Designing a nanobody against a Thermofilum pendens Roadblock/LAMTOR2 protein

The site on this target, a Roadblock/LAMTOR2 domain-containing protein from Thermofilum pendens, poses a mixed chemical problem. Hydrophobic side chains on a helix lie beside a strand that offers backbone hydrogen bonds, more nonpolar surface and positively charged arginines. A binder has to cover the oily parts while leaving the polar groups with partners or access to water.

Target sequence: MSKPLVEIEELTTESVTKLLLSLGAERVAVFSEDWKLLFAHPTEEEGDSLKSIGASLSIFLDESSPWLFLRREERTVVLVKVEGAFIVVEGDIKPSDADLVVLLGRLLVE

Starting nanobody sequence: QVQLQESGGGLVQAGGSLRLSCAASGSVSSIELSGWYRQAPGKQREFVAISSDEWVKYAGSVKGRFTISRDNAKNTVYLQMNSLEPEDTAVYYCNVLIDDNAYWGQGTQVTVSA

Co-folded model of the target and the binder:
């Protein structure tokens, strides 16, 4: 008889962050619409370091394309806009995982 | 310091074509993102096209008719616009990302007559 896996279905900032890390994320930040830091991983300093590139990338968004990514060799920056917030995720994220990173990034904002 | 200069706008009859150019000058290292947006009178600015080395996106209303491209040797971004319709009438703006900074052009008018 196989034991069922105990599955915690609670989606928390911590659990979502761990999933992002498993996809190659190394720095994660959530900003308000006026670019105030709301959440950071691993530290506030490292999260806040994403503000400049996040703000620059946000200029290329619109309502019909509320996310994008920029690949720099083995580094990827993913920007996601949601109502009230910007989410910036950076790390060695495969381009093929960008859409999953977008989905998970949106879950950081409740 | 980067300056963008759009050109190639003008008056064209429906069904015609135009090619917009956006030349970057100054301290241009490399263009990582480039895009075109447009704004018609009384409407909000609308996404037209954006590209990186990895991907390209087009607004649904221009897909198949417009093509974004770039000449890195000239630091120039292009928008080839074919099968133009009166609804394409707008001021067209380019933007680029260079060294983590975004830059906008001042715009070029495109007018498509019936």
């Amino acid at each position: 008889m196989s034991k069922p896996l105990v599955e915690i279905e609670e989606l928390t900032t911590e659990s979502v962050t761990k999933l992002l890390l498993s996809l190659g994320a190394e720095r994660v930040a959530v900003f308000s619409e006026d670019w105030k830091l709301l959440f950071a991983h691993p530290t506030e300093e490292e999260g806040d370091s994403l503000k400049s590139i996040g703000a620059s990338l946000s200029i290329f968004l619109d309502e019909s394309s509320p996310w994008l990514f920029l690949r720099r060799e083995e580094r990827t920056v993913v920007l996601v806009k949601v109502e009230g917030a910007f989410i910036v995720v950076e790390g060695d994220i495969k381009p093929s995982d960008a859409d999953l990173v977008v989905l998970l990034g949106r879950l950081l904002v409740e | 310091q980067v300056q963008l200069q759009e050109s190639g706008g003008g008056l064209v009859q429906a069904g015609g074509s135009l090619r917009l150019s956006c030349a970057a000058s100054g301290s241009v290292s490399s263009i990582e993102l480039s895009g075109w947006y447009r704004q018609a009178p009384g409407k909000q600015r609308e996404f037209v096209a954006i590209s990186s080395d990895e991907w390209v996106k087009y607004a649904g209303s221009v897909k198949g008719r417009f093509t974004i491209s770039r000449d890195n040797a000239k630091n120039t971004v292009y928008l080839q616009m074919n099968s133009l319709e009166p609804e394409d009438t707008a001021v067209y703006y380019c933007n680029v990302l260079i060294d983590d900074n975004a830059y906008w052009g001042q715009g070029t008018q495109v007018t498509v007559s019936a």

All structures and binding effects described here are computed, and none is measured. Residues are numbered sequentially along each chain, without an antibody numbering scheme. Each trial makes one mutation in the baseline, the best design so far, and is compared with it.

The binder's Asn101, in CDR3, only grazes target Ser56. What does N101T do?

Result: The score is essentially unchanged, and the starting design remains the baseline. Threonine makes the same glancing contact, which suggests that neither side chain contributes much.

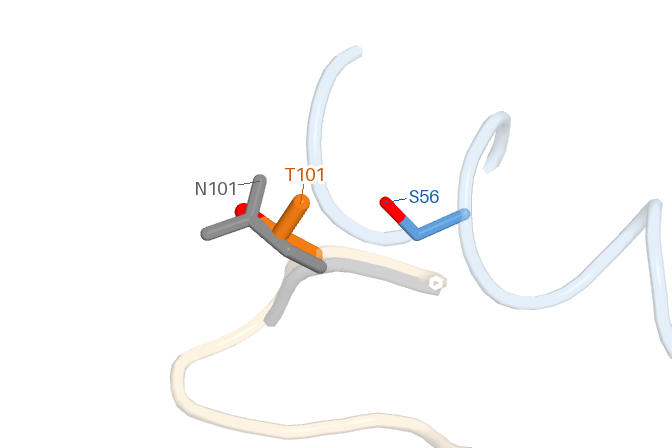
N101T beside target Ser56, with the old side chain in gray, the new one in orange and target residues in blue. Dashes in these pictures mark polar contacts in a single prediction; only those that persist from model to model count as bonds in the text.

Asn95 in the binder's CDR3 rests against Phe60 of the target helix. How does N95W fare?

Result: The mutation is predicted to diminish binding sharply and is dropped. The variant cannot be placed reliably on the target, so its contacts are unknown. The double ring of tryptophan is probably too large for this space.

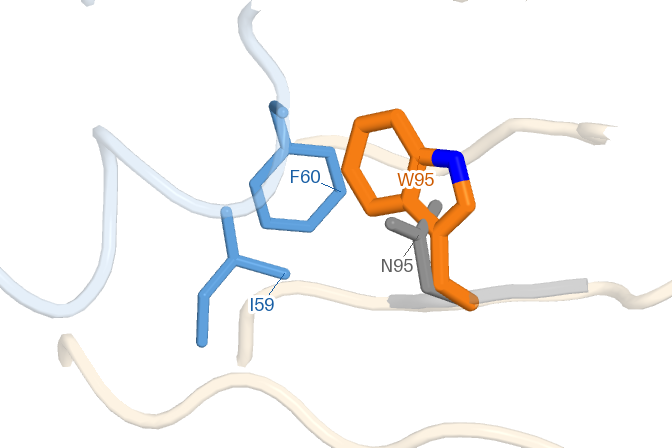
N95W near target Ile59 and Phe60, with the variant overlaid on the baseline's pose.

Trp55 in CDR2 lies against target Leu68 and Phe69 and hydrogen-bonds to the Phe69 backbone. What follows from W55I?

Result: The variant is inferior by the score, so tryptophan stays. Isoleucine still touches Phe69 but loses Leu68 and the hydrogen bond, and binder Leu33 loses contact with target Leu70. A smaller aliphatic group apparently cannot hold the strand as the broad indole ring does.

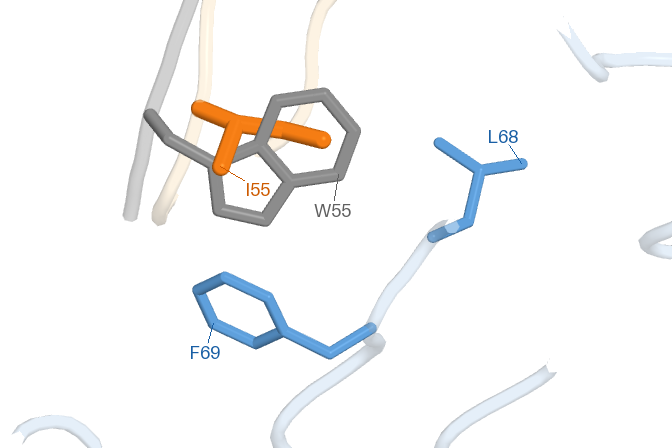
W55I with target Leu68 and Phe69.

Leu97 in CDR3 also contacts target Phe60. What is the effect of L97Q?

Result: Predicted binding diminishes, and leucine is retained. The nanobody adopts a different pose, with its Gln97 against target Lys18. A polar amide is likely a poorer partner for the phenyl ring, leaving less to favor the original site.

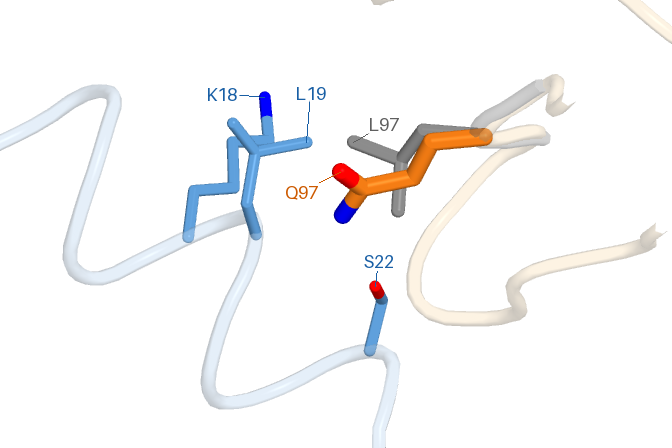
L97Q near target Lys18, Leu19 and Ser22, with the old binder overlaid on the new pose.

Ala102 in CDR3 sits against target Ile59 and Phe60. How does A102F compare with the baseline?

Result: It is far inferior by the score and is discarded. No dependable bound structure emerges. A reasonable inference is that the helix passes close enough to admit a methyl group but exclude a ring.

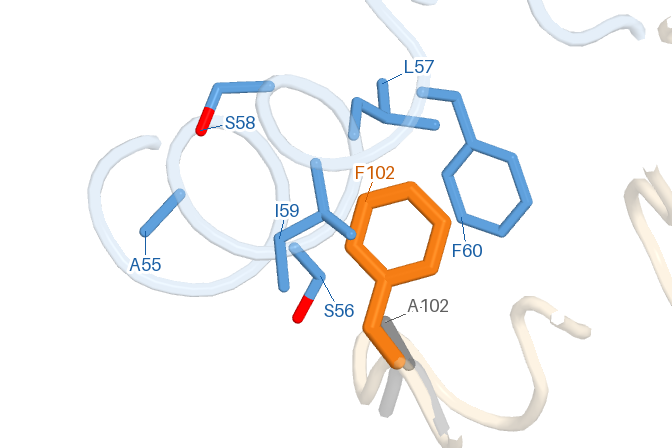
A102F overlaid on the baseline's pose, beside target residues including Ser56, Ile59 and Phe60.

Asp100 in CDR3 touches target Ile53, forms a salt bridge with target Arg72 and hydrogen-bonds through its own backbone to target Ser56. What happens with D100G?

Result: This mutation is predicted to diminish binding, and aspartate stays. Only the backbone hydrogen bond survives. Losing the charge pair and the Ile53 contact probably accounts for the cost, and glycine may also loosen the loop.

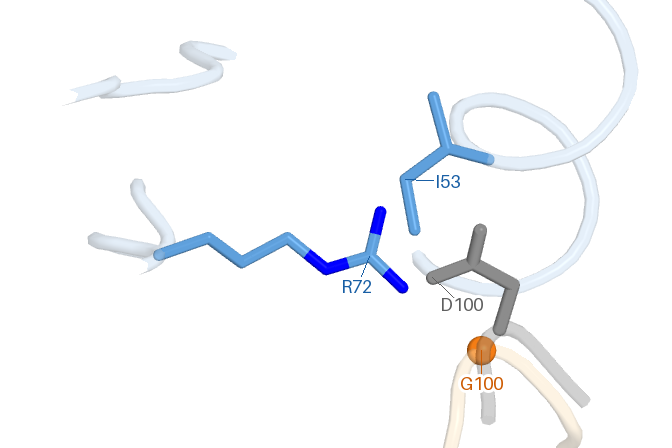
D100G with target Ile53 and Arg72.

The baseline still has Asn95 against target Phe60. What does N95I do?

Result: It is predicted to boost binding and enters the baseline. Ile95 contacts both Ile59 and Phe60 of the target, while binder Ala102 gives up its contact with Ile59. Isoleucine seems to suit this patch because it replaces a polar amide with hydrocarbon without the bulk of tryptophan.

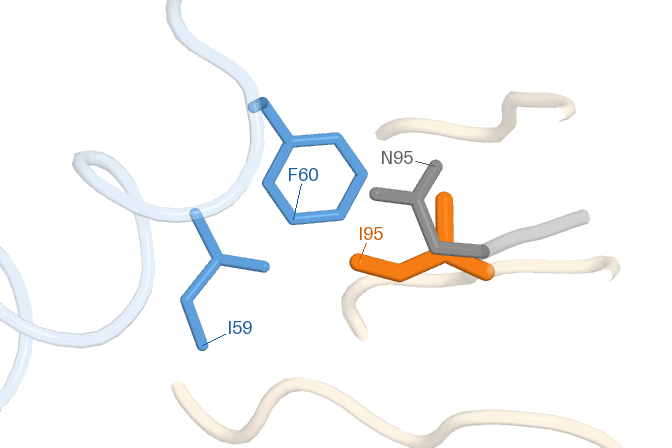
N95I with target Ile59 and Phe60.

In this baseline, Lys57 of CDR2 touches and hydrogen-bonds to target Ser65, and also bonds to the backbone of target Trp67. How does K57R fare?

Result: The variant is superior by the score and becomes the baseline, carrying N95I and K57R. Arginine keeps the Ser65 contact and the bond to Trp67 but loses the hydrogen bond to Ser65. These contacts do not explain the gain.

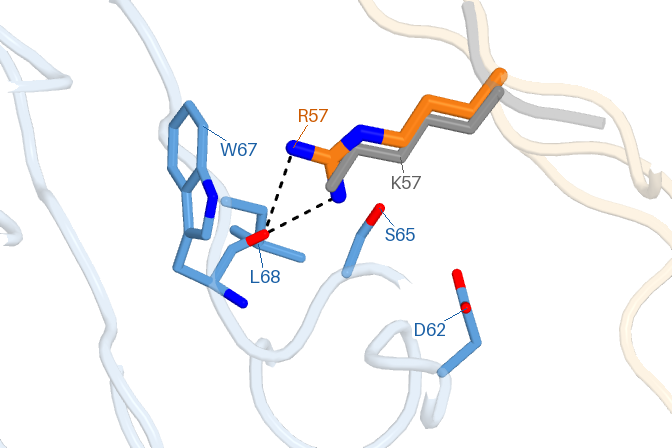
K57R with target Asp62, Ser65, Trp67 and Leu68.

Binder Asp100 still meets target Ile53 and Ser56 and pairs with target Arg72. What comes of D100F?

Result: By the score the variant is inferior, and it is set aside. The ring lies against target Ile53, Leu70 and Arg72, and the backbone bond to Ser56 persists. Binder Asp99 takes over the salt bridge, while binder Glu54 loses contact with target Arg71. Together with the glycine result, this suggests that an acid at position 100 is worth more than added nonpolar contact, even when a neighbor supplies the charge.

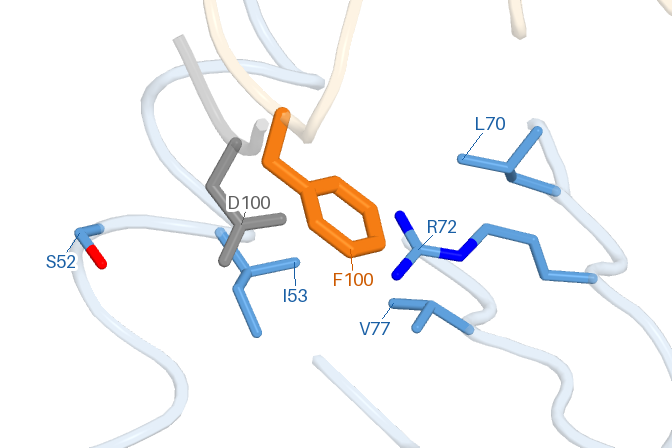
D100F with target residues including Ile53, Leu70 and Arg72.

Ile50 in CDR2 presses against target Phe60. What is the effect of I50A?

Result: The mutation is predicted to boost binding and joins N95I and K57R in the baseline. Alanine hardly reaches Phe60. Binder Ala102 gains contact with target Ser56, and binder Arg57 no longer rests against target Ser65. Trimming the side chain may relieve crowding around Phe60 and let the rest of the interface settle.

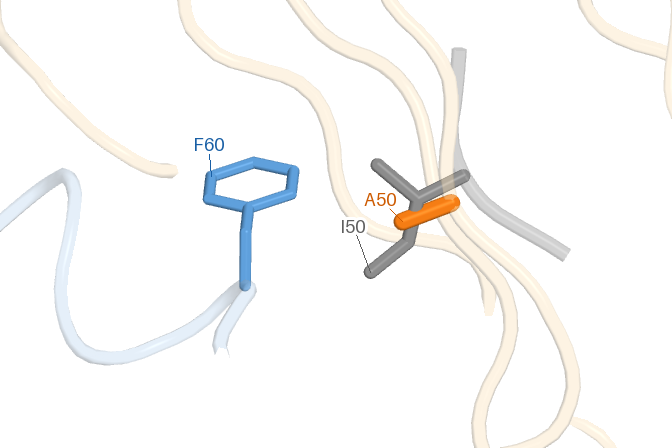
I50A with target Phe60.

Binder Ala102 now lies against target Ser56. How does A102F fare in this setting?

Result: Predicted binding diminishes greatly, and alanine stays. Once again there is no trustworthy pose. The intervening mutations apparently have not made room for a ring beside the helix.

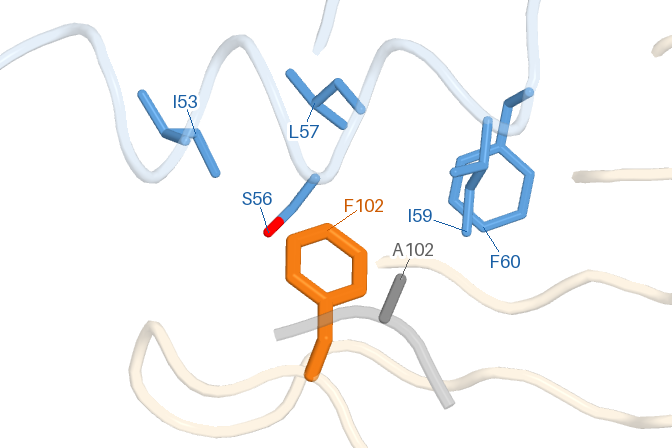
A102F with target Ile53, Ser56, Leu57, Ile59 and Phe60.

Val56 in CDR2 has no consistent contact with the target. What does V56I do?

Result: The variant is level with the baseline by the score and is not adopted. Isoleucine finds no lasting partner either, so its extra carbon probably falls outside the interface. Binder Arg57 regains its contact with target Ser65, to no evident benefit.

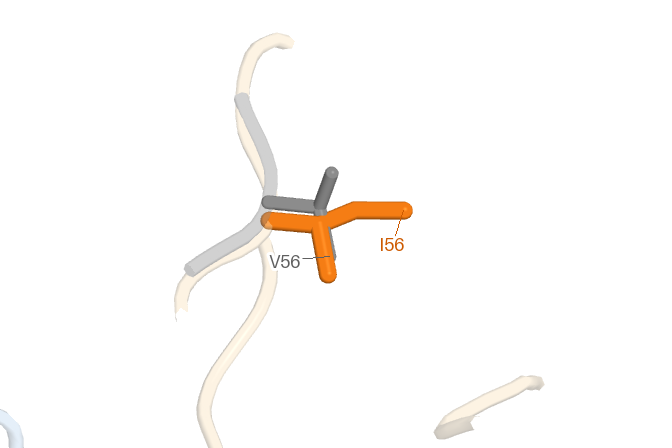
V56I, with no target residue near enough to draw.

Val28 in CDR1 likewise lacks a steady partner on the target. What follows from V28I?

Result: Predicted binding is about the same, and the baseline stands. Isoleucine also makes no steady contact, so a neutral outcome is plausible for this conservative mutation.

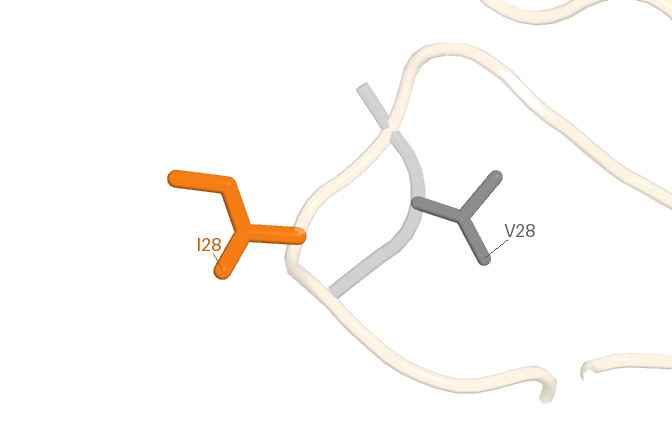
V28I, with no target residue within drawing distance.

Leu33 in CDR1 touches both Phe60 on the target helix and Leu70 on the target strand. How does L33Y compare?

Result: It is far inferior by the score and is rejected. Tyrosine keeps both contacts, reaches target Leu57 and Leu68, and hydrogen-bonds to the backbone of target Phe69. Binder Arg57 and Leu97 also gain contacts, with target Ser65 and Leu70 respectively. These additions do not explain the loss, though wedging a large ring between helix and strand may strain the fit.

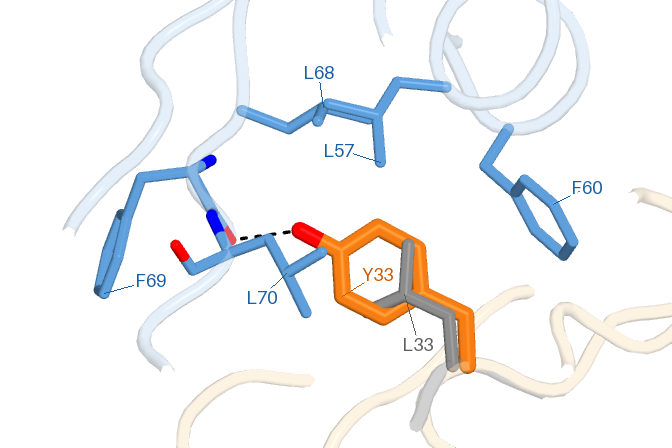
L33Y with target Leu57, Phe60, Leu68, Phe69 and Leu70.

Binder Arg57 currently hydrogen-bonds to the backbones of target Ser65 and Trp67 and leans on target Leu68. What happens with the reversal, R57K?

Result: The score shows little difference, and arginine is kept. Lysine makes both backbone bonds but lacks the Leu68 contact. Either long, positively charged donor seems to serve here, so arginine's earlier advantage may depend on the surrounding residues.

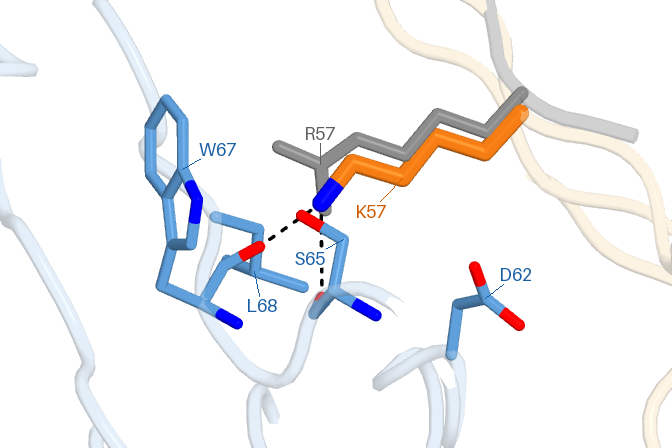
R57K with target Asp62, Ser65, Trp67 and Leu68.

Binder Ala50 only brushes target Phe60. What is the effect of A50Y?

Result: The mutation is predicted to diminish binding severely, and alanine remains. Tyrosine contacts target Leu68 and bonds to the backbone of target Phe69, but the pose shifts. Binder Tyr37, Phe47 and Ser52 make new interactions, while binder Glu32, Phe47 and Glu54 lose contact with target Leu70, Asp62 and Phe69 respectively. Bulk here appears to push the binder out of place, consistent with alanine outscoring isoleucine.

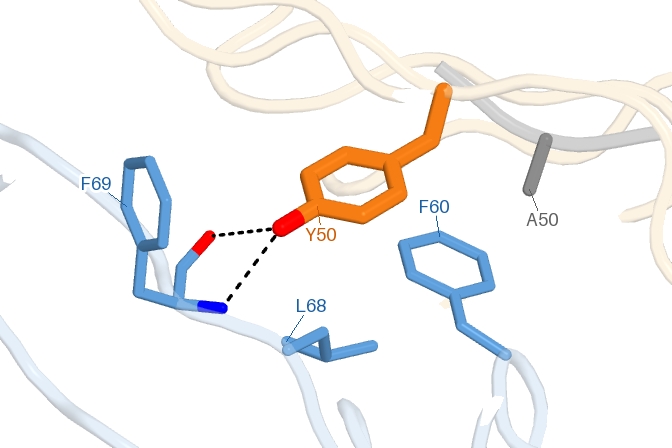
A50Y with target Phe60, Leu68 and Phe69.

Gly35 in CDR1 makes only marginal contact with target Phe60. What does G35I do?

Result: The variant is much inferior by the score, so glycine stays. The nanobody is modelled in a different pose, with its Ile35 against target Leu19 and Leu107. Glycine's lack of a side chain may provide room that Phe60 needs in the original arrangement.

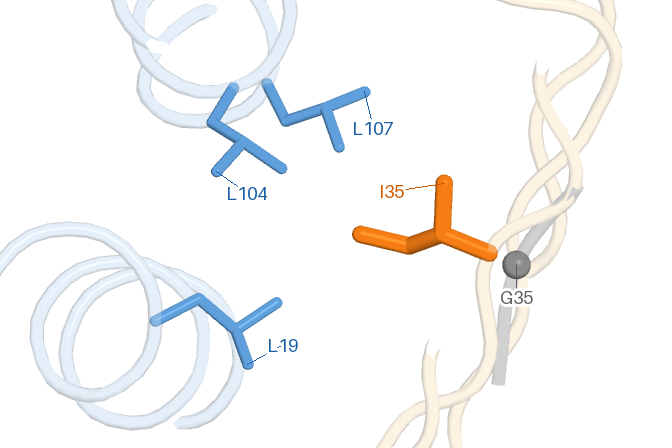
G35I near target Leu19, Leu104 and Leu107, with the old binder overlaid on the new pose.

Binder Leu33 still spans target Phe60 and Leu70. How does L33F fare?

Result: It is predicted to diminish binding, and leucine is kept. The ring contacts target Leu57, Phe60, Leu68 and Leu70. Binder Ser52, Trp55 and Arg57 gain interactions, but Trp55 loses its bond to the backbone of target Phe69, and binder Glu32 and Glu54 part from target Leu70 and Phe69. Both aromatic replacements seem too bulky, and burying a hydroxyl may account for tyrosine's larger penalty.

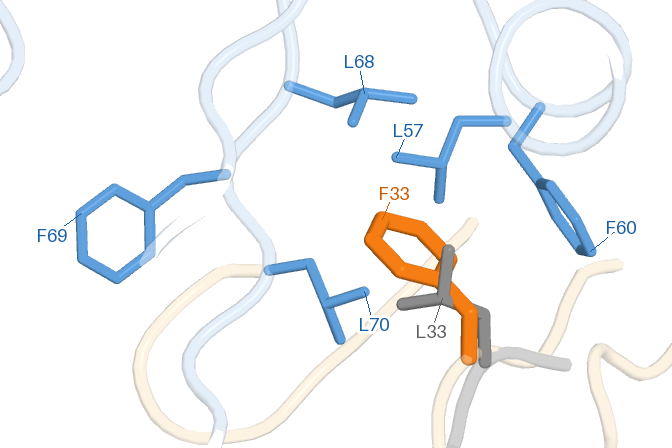
L33F with target Leu57, Phe60, Leu68, Phe69 and Leu70.

Binder Trp55 continues to cover target Leu68 and Phe69 and to bond to the Phe69 backbone. What comes of W55N?

Result: Predicted binding diminishes steeply, and the baseline is unchanged. Asparagine scarcely reaches Phe69, and binder Glu54 loses its contact with that residue. Isoleucine preserves some packing in the earlier trial and costs less, which suggests that nonpolar surface matters here.

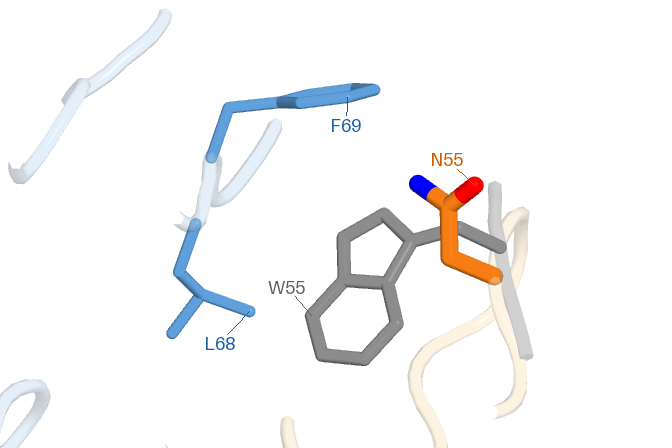
W55N with target Leu68 and Phe69.

The best design overall carries I50A, K57R and N95I. It is far superior to the starting nanobody by the score, and its interface is predicted with confidence.

Final sequence: QVQLQESGGGLVQAGGSLRLSCAASGSVSSIELSGWYRQAPGKQREFVAASSDEWVRYAGSVKGRFTISRDNAKNTVYLQMNSLEPEDTAVYYCIVLIDDNAYWGQGTQVTVSA

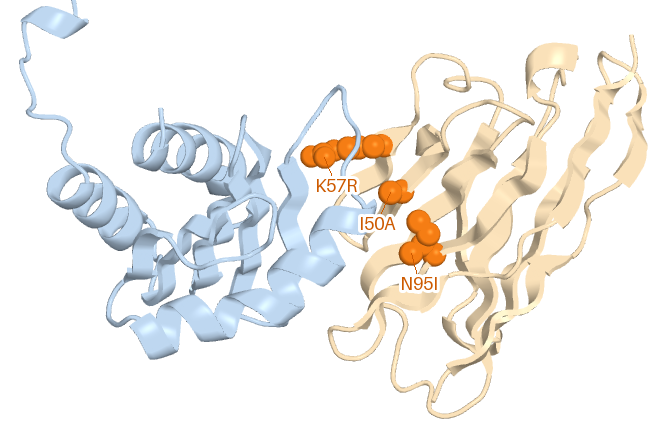
The whole final complex, with the target in pale blue, the binder in pale orange and the side chains changed by I50A, K57R and N95I as orange spheres.

The predictions favor a binder that surrounds target Phe60 with medium-sized aliphatic side chains, here Leu33, Ile95 and Leu97, while staying small at Gly35, Ala50 and Ala102. Along the target strand, they favor the binder's Trp55 for its broad surface and hydrogen bond, arginine or lysine at position 57 to meet the target backbone, and Asp100 to pair with target Arg72.

Other binder residues support the modelled interface but are untested. Glu32 also pairs with target Arg72, and Glu54 lies against target Phe69 and Arg71. From the framework, Tyr37 bonds to the backbones of target Ile59 and Leu61, Phe47 touches target Leu61 and Asp62, and Trp104 touches target Ile59.

The predictions disfavor aromatic rings at binder positions 33, 50, 95 and 102, bulk at 35, a polar amide at 97, and giving up Trp55 or Asp100. Conservative mutations at 28, 56 and 101 make little difference. On this target, a side chain that fits the available space tends to score better than one that simply touches more residues.